# Antibody Fv variants against an ArnR1-like winged helix-turn-helix domain

The target was an ArnR1-like winged helix-turn-helix domain-containing protein from Methanosarcinaceae.

Target sequence: MGVVNIRRSRIDITLDILKIASNGAKKTEIVYGANLNSNITNKYLDMLKQKELIKQQENIFVTTDKGKEYQELAKGLELK

Starting Fv, with each chain numbered sequentially: VH: EVQLVESGGGLVQPGGSLRLSCAASGFTFSDAIMHWVRQSPGKGLEWVARIVPSNGGTRYADSVKGRFTISADTSKNTAYLQMNSLRAEDTAIYYCSRLPSNDNGGPAYWGQGTLVTVSS VL: DIQMTQSPILLSASVGDRVTITCRASQDVSSYLAWYQQRTNGSPRLLIYSASKLASGVPSRFSGSRSGTDFTLTISSLQPEDEADYYCQQDTSSLITFGAGTKVEIK

Folding the sequences together gives this model.
Amino acid sequence: MGVVNIRRSRIDITLDILKIASNGAKKTEIVYGANLNSNITNKYLDMLKQKELIKQQENIFVTTDKGKEYQELAKGLELK
Amino acid sequence: EVQLVESGGGLVQPGGSLRLSCAASGFTFSDAIMHWVRQSPGKGLEWVARIVPSNGGTRYADSVKGRFTISADTSKNTAYLQMNSLRAEDTAIYYCSRLPSNDNGGPAYWGQGTLVTVSS
Amino acid sequence: DIQMTQSPILLSASVGDRVTITCRASQDVSSYLAWYQQRTNGSPRLLIYSASKLASGVPSRFSGSRSGTDFTLTISSLQPEDEADYYCQQDTSSLITFGAGTKVEIK
């Protein structure tokens, strides 16, 4: 049985991170859960914080209401 | 000036329930991560649960998952631990705390604890 | 789960001694390790965070270091007020775990 390896888009990785962080997540949970490395994870977290899709409270990253709206919009676009 | 005051401990029989409260002051409660940590002679310090008060996100230790529920009321600056199906091994001093972050040390505060005794 | 193995369980030393306490993690925890002091009838007090950074208000005789998964708390010159229990704590996963503790007694 063949295995299809598809590289994730930037949007796919963003959605993975927002899902992991929905109940709050440490950076190490995001690195492991999104199958990333520490450097790439830092870059995504910086971008997501700048866009207000995620916020940081102490060492916990938390998906914001805006991040949840982004998730719902992205799911709507996948219909096709 | 930071205060964390636990209450609600007491003596309860196995299978019983108890609700702990943690009244917080001296910091912006909705910006914090609130933890329950317990301490017993047999197991020492054991992390129990945490909550992100701003969105209600929770995590639990495996030993309490399904029996304990952590919650928060941001309007009262209070965290709660609802403990159901209590067992003798749940006997401990329960602390409400803010734990350090890796980046800045963060605020690290512990209440004085409340004793929970589970015994026939 | 990440297990934190702390040693020794009991340490007896004199005022002025250099004492060391070790904590070994069962797997890599990076530098996400803290040290706490707990005096009799007191709550835990943060001493060290990020393995080696001194917490605010903590005397400089306390220090922390890391070598791989081995972590050390050092008190350079033991004082009478340092008689206490000491705990390490890791914070790298969804679960937080503590070492079993080291009791430091003054001879």
């Amino acid at each position: 049985m063949g295995v299809v390896n598809i590289r994730r888009s930037r949007i796919d990785i963003t959605l993975d991170i927002l899902k992991i962080a929905s109940n709050g997540a440490k950076k190490t949970e995001i690195v492991y859960g999104a199958n990333l490395n520490s450097n790439i994870t830092n870059k995504y977290l910086d971008m997501l914080k700048q866009k207000e899709l995620i916020k940081q409270q102490e060492n916990i990253f938390v998906t914001t209401d805006k991040g949840k709206e982004y998730q719902e919009l992205a799911k709507g676009l996948e219909l096709k | 000036e930071v205060q964390l005051v636990e209450s609600g401990g007491g003596l309860v029989q196995p299978g019983g329930s108890l609700r702990l409260s943690c009244a917080a002051s001296g910091f912006t409660f909705s910006d914090a991560i609130m933890h329950w940590v317990r301490q017993s002679p047999g197991k020492g310090l054991e992390w129990v649960a945490r909550i992100v008060p701003s969105n209600g996100g929770t995590r639990y230790a495996d030993s309490v998952k399904g029996r304990f529920t952590i919650s928060a009321d941001t309007s009262k600056n209070t965290a709660y631990l609802q403990m159901n199906s209590l067992r003798a091994e749940d006997t401990a001093i329960y602390y409400c705390s803010r734990l350090p972050s890796n980046d800045n040390g963060g605020p690290a505060y512990w209440g004085q604890g409340t004793l929970v005794t589970v015994s026939s | 789960d990440i297990q934190m193995t702390q040693s020794p369980i009991l340490l007896s030393a004199s005022v002025g001694d250099r004492v060391t306490i070790t904590c070994r993690a069962s797997q890599d925890v990076s530098s996400y390790l803290a040290w706490y002091q707990q005096r009799t009838n007191g709550s835990p007090r943060l001493l060290i965070y990020s393995a080696s950074k001194l917490a605010s208000g903590v005397p400089s005789r306390f220090s922390g270091s890391r070598s791989g998964t081995d972590f050390t708390l050092t008190i350079s010159s033991l004082q009478p007020e340092d008689e206490a229990d000491y705990y390490c704590q890791q914070d790298t996963s969804s679960l937080i775990t503590f070492g079993a503790g080291t009791k430091v007694e003054i001879k």

All structures and binding effects described here were computed by a prediction model, and none was measured in a laboratory.

## 1. Heavy-chain Asn55→Leu

Heavy-chain Asn55→Leu, in CDR-H2, left predicted binding essentially unchanged. The asparagine had hydrogen-bonded to the backbone of target Ser22 and rested against target Val62. Leucine could not form that bond, but it kept the Val62 contact and reached target Lys55.

Nonpolar contacts with target Gln57 and Ile60 appeared nearby, while heavy-chain Ile33 and light-chain Asp91 lost hydrogen bonds to target Glu58 and Asn59, respectively. The added packing may have roughly offset the lost polar contacts. The starting design remained the running best.

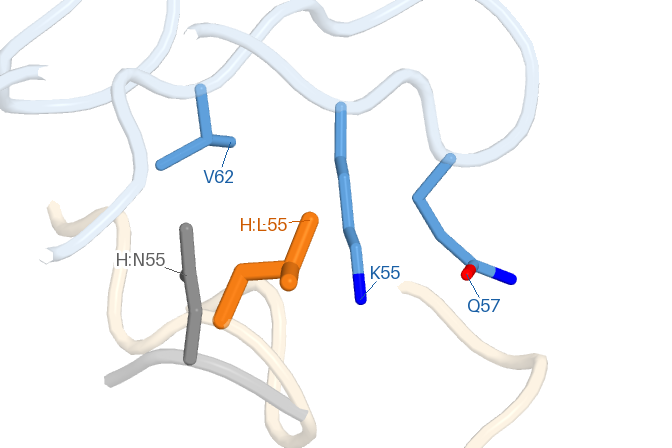
Heavy-chain Asn55→Leu near target Lys55, Gln57 and Val62, with the old binder overlaid on the new pose, the old side chain in gray, the new one in orange and target residues in blue. Here and below, any dashes link polar atoms that lie close in one sampled model; some don't hold up in repeat predictions, and the text doesn't count them.

## 2. Light-chain Ser93→Phe

Light-chain Ser93→Phe, in CDR-L3, improved predicted binding. The serine had engaged target Lys26 through a backbone hydrogen bond. Phenylalanine preserved this bond and laid its ring against Thr28 and Tyr32 of a target helix. A threonine methyl group and a tyrosine ring offer nonpolar surface that serine is too small to cover, which probably explained the gain. This candidate became the running best.

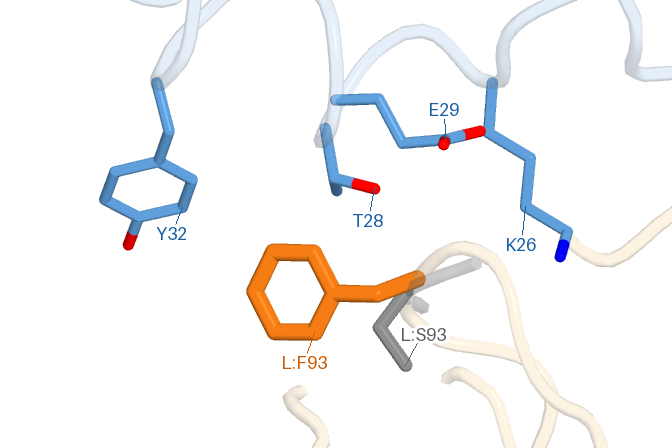
Light-chain Ser93→Phe beside target Lys26, Thr28, Glu29 and Tyr32.

## 3. Heavy-chain Ser101→Asn

Heavy-chain Ser101→Asn, in CDR-H3, was predicted to be harmless but brought no benefit. Serine had sat against Asn59 in a target loop, whereas asparagine only grazed target Glu58 and Asn59. Heavy-chain Pro107 picked up a contact with target Glu58. The longer polar side chain apparently found no firm partner, and the substitution was not retained.

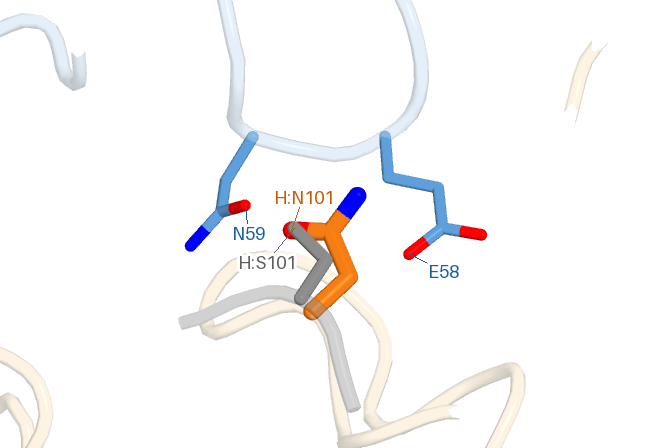
Heavy-chain Ser101→Asn near target Glu58 and Asn59.

## 4. Heavy-chain Arg50→Ile and light-chain Thr92→Tyr

Combining heavy-chain Arg50→Ile with light-chain Thr92→Tyr greatly reduced predicted binding. In the running best, Arg50 of CDR-H2 hydrogen-bonded to the backbone of target Asn23 and Gly24, and Thr92 of CDR-L3 made a backbone hydrogen bond with target Thr28.

The candidate could not be placed reliably on the target, so its contacts were unknown. Isoleucine has no side-chain donor to replace the arginine's, and tyrosine might have crowded the target helix, but the pair did not reveal how much each mattered. Both were discarded.

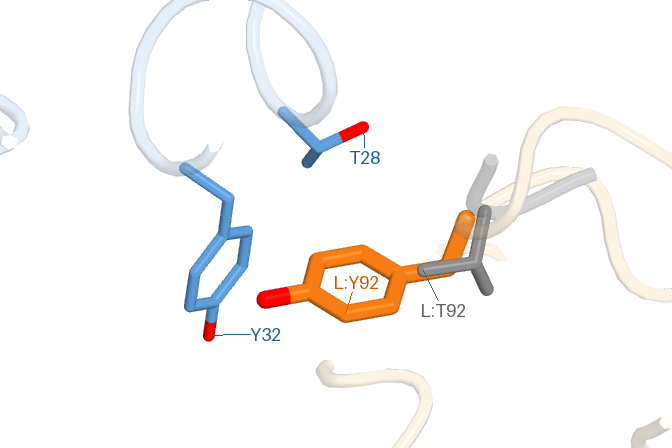
Light-chain Thr92→Tyr near target Thr28 and Tyr32, with the variant overlaid on the earlier design's pose.

## 5. Heavy-chain Asn55→Tyr

With heavy-chain Asn55→Tyr, the modelled interaction became weaker. Like leucine in candidate 1, tyrosine gave up the hydrogen bond to target Ser22 and lay against target Lys55 and Val62. Here, however, the adjacent heavy-chain Ser54 also lost its hydrogen bonds to target Lys55 and Gln57.

Heavy-chain Ile33 lost its backbone bond to target Glu58, while heavy-chain Ala32 and Val52 gained contacts along the same target strands. The bulky ring may have disturbed its neighbours more than leucine had. Candidate 2 remained the running best.

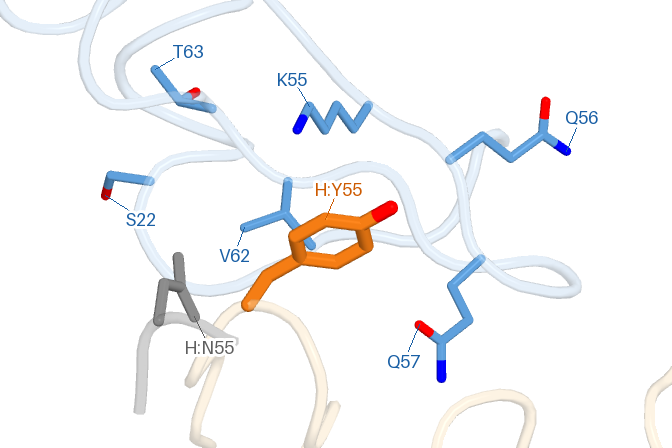
Heavy-chain Asn55→Tyr with target Ser22, Lys55, Gln56, Gln57, Val62 and Thr63.

## 6. Heavy-chain Pro100→Val and light-chain Thr92→Leu

Heavy-chain Pro100→Val and light-chain Thr92→Leu were together predicted to be helpful. Position 100, in CDR-H3, had no persistent target contact as either proline or valine. Leu92 retained the backbone hydrogen bond to target Thr28 and added side-chain packing against that residue.

Heavy-chain Val52 gained contacts with target Gln57 and Ile60. At target Lys26, light-chain Asp91 exchanged a packing contact for a backbone hydrogen bond, and light-chain Phe93 lost its backbone bond. Heavy-chain Asn55 also lost its bond to target Ser22.

Better nonpolar coverage of the helix was a plausible cause, although an indirect effect of valine on loop shape could not be excluded. Both substitutions were carried forward in the new running best.

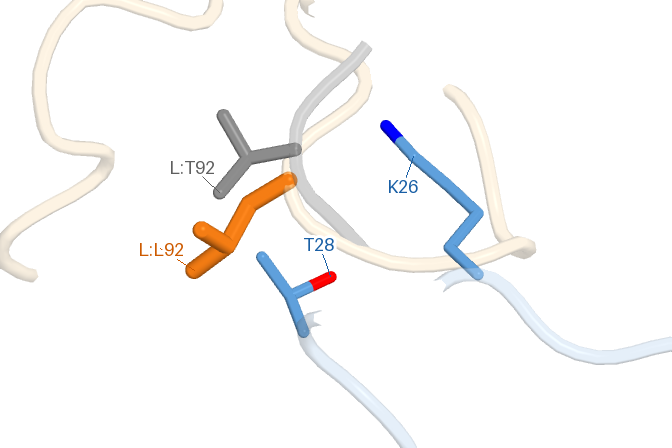
Light-chain Thr92→Leu beside target Lys26 and Thr28.

## 7. Heavy-chain Asp103→Gly and light-chain Tyr32→Arg

The modelled interaction became much weaker with heavy-chain Asp103→Gly and light-chain Tyr32→Arg. Asp103, in CDR-H3, had formed a salt bridge with target Lys26 and both hydrogen-bonded to and pressed against target Asn59. Glycine kept none of these contacts. In CDR-L1, arginine touched target Thr28 as the tyrosine had.

Light-chain Phe93 regained its backbone bond to target Lys26, but heavy-chain Asp31 and Ile33 lost contacts with target Gln57, and heavy-chain Arg50 drew away from target Ile60. Removing a negative charge and adding a positive one near a target lysine was probably unfavorable, though the two effects were not separated. Neither substitution was kept.

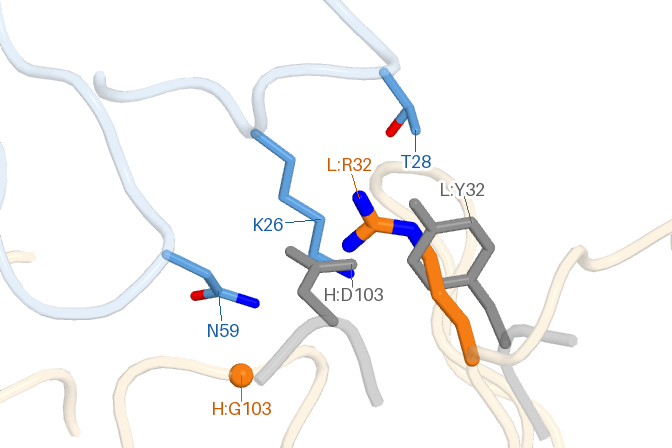
Light-chain Tyr32→Arg and heavy-chain Asp103→Gly with target Lys26, Thr28 and Asn59.

## 8. Heavy-chain Arg50→Ile and Arg59→Phe

Heavy-chain Arg50→Ile with heavy-chain Arg59→Phe was predicted to be very harmful. Arg50 had bonded to the backbone of target Asn23 and Gly24 and leaned on target Ile60. Arg59, also in CDR-H2, had bonded to the backbone of target Gly24 and formed a salt bridge with target Glu29.

No dependable complex emerged for the candidate. Nonpolar side chains can neither donate hydrogen bonds to loop carbonyls nor pair with glutamate, which may account for the loss, but the share due to position 59 was unknown. The running best was unchanged.

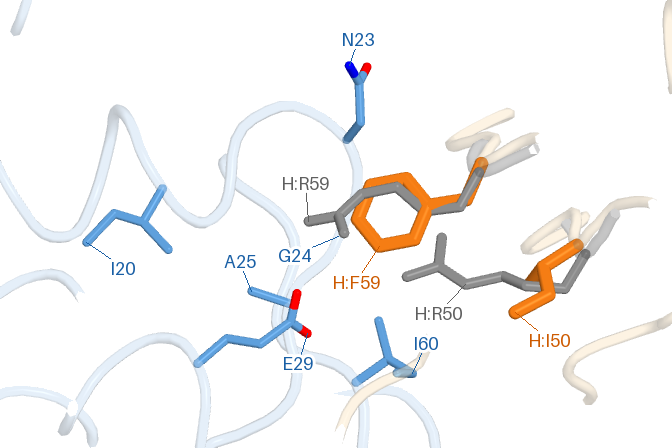
Heavy-chain Arg59→Phe and Arg50→Ile, overlaid on the earlier design's pose, with target Ile20, Asn23, Gly24, Ala25, Glu29 and Ile60.

## 9. Heavy-chain Arg50→Ala

Heavy-chain Arg50→Ala sharply reduced predicted binding. Alanine removed both the guanidinium group that had bonded to target Asn23 and Gly24 and the long stem beside target Ile60, and the model could not settle on a binding orientation. This single substitution isolated Arg50 as important and suggested that its loss could have sufficed to explain candidates 4 and 8. Arginine was retained.

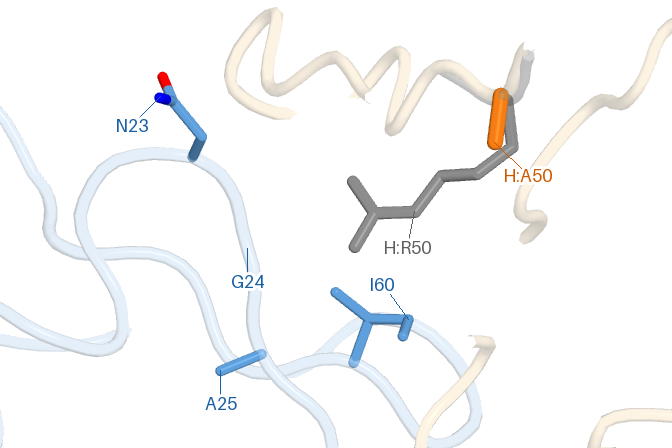
Heavy-chain Arg50→Ala, overlaid on the earlier design's pose, with target Asn23, Gly24, Ala25 and Ile60.

## 10. Heavy-chain Arg50→Ser

Heavy-chain Arg50→Ser was predicted to be severely harmful. Again the placement on the target was too uncertain to assign contacts. Serine can donate a hydrogen bond, but it is uncharged and probably too short to reach the target backbone at Asn23 and Gly24 or to cover target Ile60. Polarity alone thus appeared insufficient, and candidate 6 remained the running best.

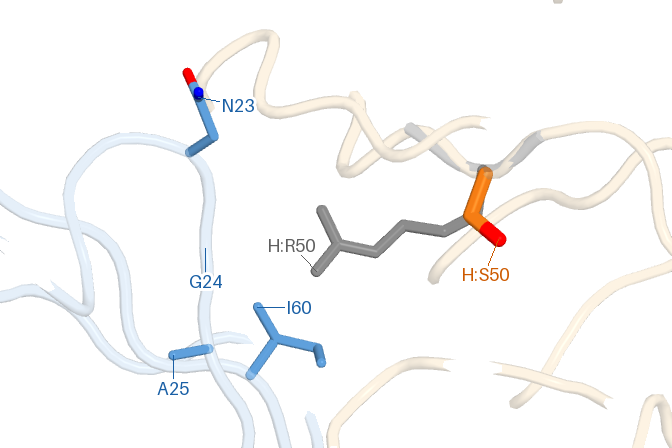
Heavy-chain Arg50→Ser, overlaid on the earlier design's pose, with target Asn23, Gly24, Ala25 and Ile60.

## 11. Heavy-chain Asn55→Leu

Heavy-chain Asn55→Leu, now made in candidate 6, strengthened the modelled interaction. In this background the asparagine contacted only target Val62. Leucine kept that contact and added target Lys55, whose long aliphatic stem suits a nonpolar partner. Heavy-chain Ser30 lost a backbone hydrogen bond to target Gln57.

The same substitution had been neutral in candidate 1, where it cost the hydrogen bond to target Ser22. That bond was already absent here, so leucine may have added packing at a lower price. This candidate became the running best.

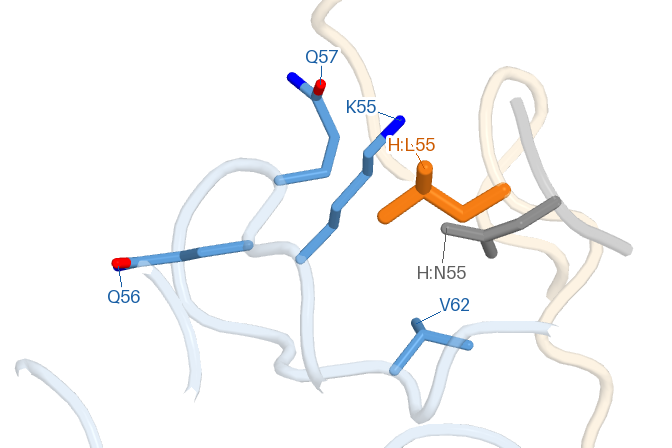
Heavy-chain Asn55→Leu beside target Lys55, Gln56, Gln57 and Val62.

## 12. Heavy-chain Ile33→Thr

Predicted binding was about the same after heavy-chain Ile33→Thr, in CDR-H1. Isoleucine had nestled against target Gln57, Glu58 and Ile60. Threonine instead hydrogen-bonded to target Glu58 through its backbone and side chain, while heavy-chain Asp103 lost its salt bridge with target Lys26. The new polar contacts seemed to balance the losses, and the substitution was not adopted.

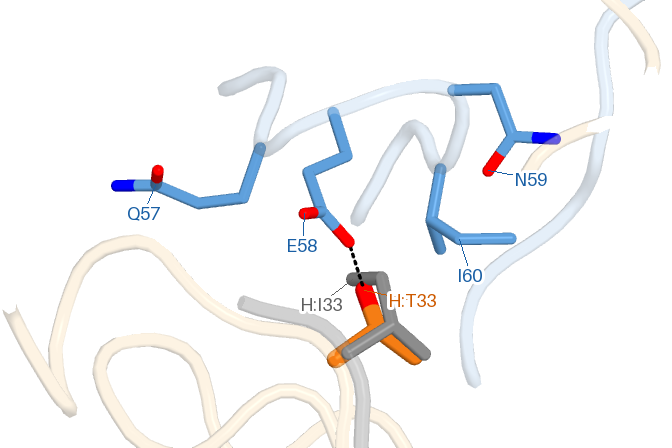
Heavy-chain Ile33→Thr with target Gln57, Glu58, Asn59 and Ile60.

## 13. Light-chain Phe93→Ser

Light-chain Phe93→Ser, a return to the starting residue, reduced predicted binding. Phenylalanine had covered target Thr28, Glu29 and Tyr32, whereas serine reached only Glu29. The neighbouring light-chain Leu92 also lost its packing against target Thr28. This mirrored candidate 2 and suggested that the ring both covered the helix and helped seat the leucine. Phe93 stayed in the running best.

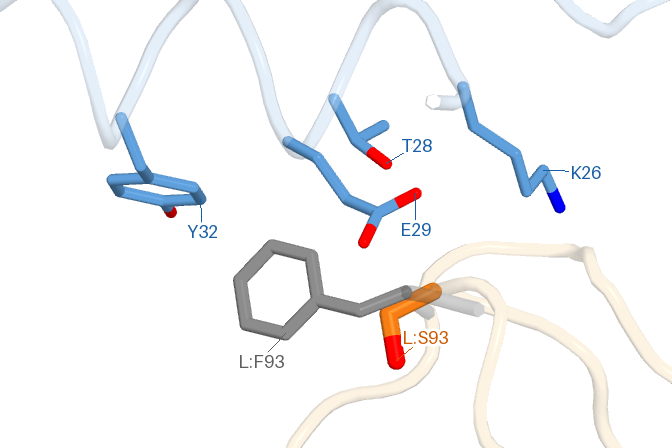
Light-chain Phe93→Ser beside target Lys26, Thr28, Glu29 and Tyr32.

## 14. Heavy-chain Ala32→Leu and light-chain Tyr32→Phe

Heavy-chain Ala32→Leu and light-chain Tyr32→Phe were jointly predicted to be neutral. In CDR-H1, leucine merely brushed target Gln57 and Glu58, as alanine had. In CDR-L1, phenylalanine preserved the ring contact with target Thr28. The extra heavy-chain bulk apparently went unused, and the tyrosine hydroxyl seemed dispensable in this pairing. Neither substitution was carried forward.

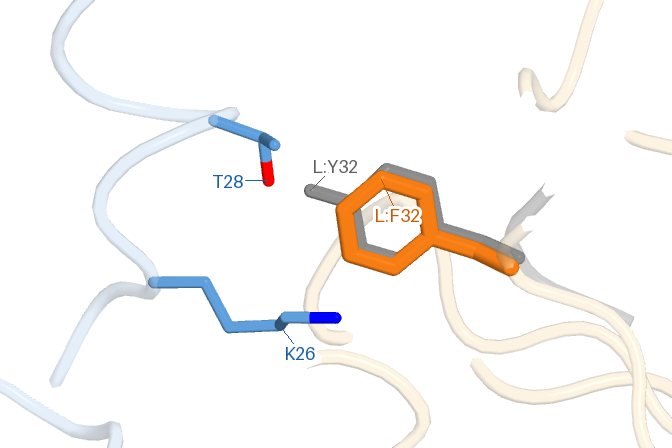
Light-chain Tyr32→Phe near target Lys26 and Thr28.

## 15. Heavy-chain Gly57→Ala

Heavy-chain Gly57→Ala, in CDR-H2, had no appreciable effect on predicted binding. Glycine had only skimmed target Asn23, Gly24 and Val62, and the added methyl group made firmer contact with Asn23 and Val62. However, heavy-chain Val52 lost contact with target Val62, and heavy-chain Thr58 lost its backbone-to-backbone hydrogen bond with target Asn23. The methyl appeared to displace about as much as it added, and it was not kept.

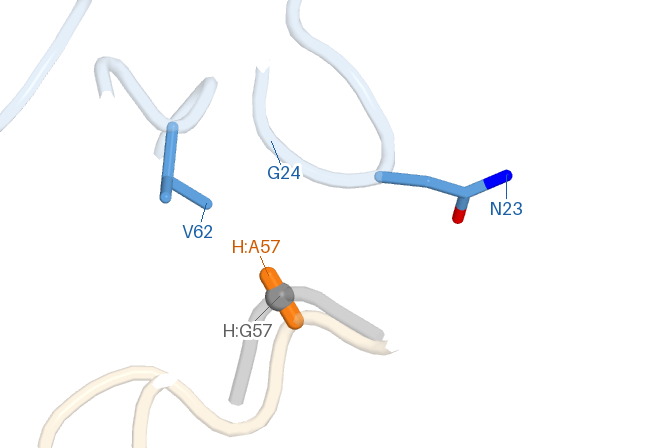
Heavy-chain Gly57→Ala near target Asn23, Gly24 and Val62.

## Final design and target preferences

Candidate 11 was the best design overall. It carried heavy-chain Asn55→Leu and Pro100→Val with light-chain Thr92→Leu and Ser93→Phe. Its predicted binding was greatly improved over the starting design, and its interface was modelled with confidence.

Final Fv: VH: EVQLVESGGGLVQPGGSLRLSCAASGFTFSDAIMHWVRQSPGKGLEWVARIVPSLGGTRYADSVKGRFTISADTSKNTAYLQMNSLRAEDTAIYYCSRLVSNDNGGPAYWGQGTLVTVSS VL: DIQMTQSPILLSASVGDRVTITCRASQDVSSYLAWYQQRTNGSPRLLIYSASKLASGVPSRFSGSRSGTDFTLTISSLQPEDEADYYCQQDLFSLITFGAGTKVEIK

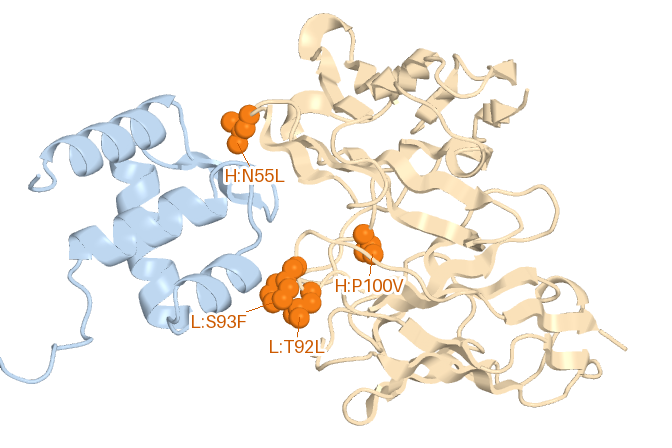
The whole final complex, with the target in pale blue, the binder in pale orange and the side chains that differ from the start as orange spheres.

The predictions favored a charged core flanked by nonpolar contacts. The clearest requirement was a long, positively charged hydrogen-bond donor, heavy-chain Arg50, facing the target backbone at Asn23 and Gly24. Salt bridges joined heavy-chain Arg59 to target Glu29, heavy-chain Arg98 to target Glu58, and heavy-chain Asp103 and light-chain Asp91 to target Lys26, although none of these binder residues was substituted alone.

On the target helix bearing Thr28, Glu29 and Tyr32, the predictions favored an aromatic ring at light-chain 93. Leucine at light-chain 92 fitted beside it, but was tested only together with heavy-chain Val100. On the target strands, they favored a medium aliphatic side chain at heavy-chain 55, against Lys55 and Val62, once the bond to target Ser22 was gone. The substitutions tried at heavy-chain 32, 33, 57 and 101 and phenylalanine at light-chain 32 were tolerated without gain.

The predictions argued against short or nonpolar replacements for heavy-chain Arg50, tyrosine at heavy-chain 55, serine at light-chain 93, and removing heavy-chain Asp103 while adding a positive charge near target Lys26.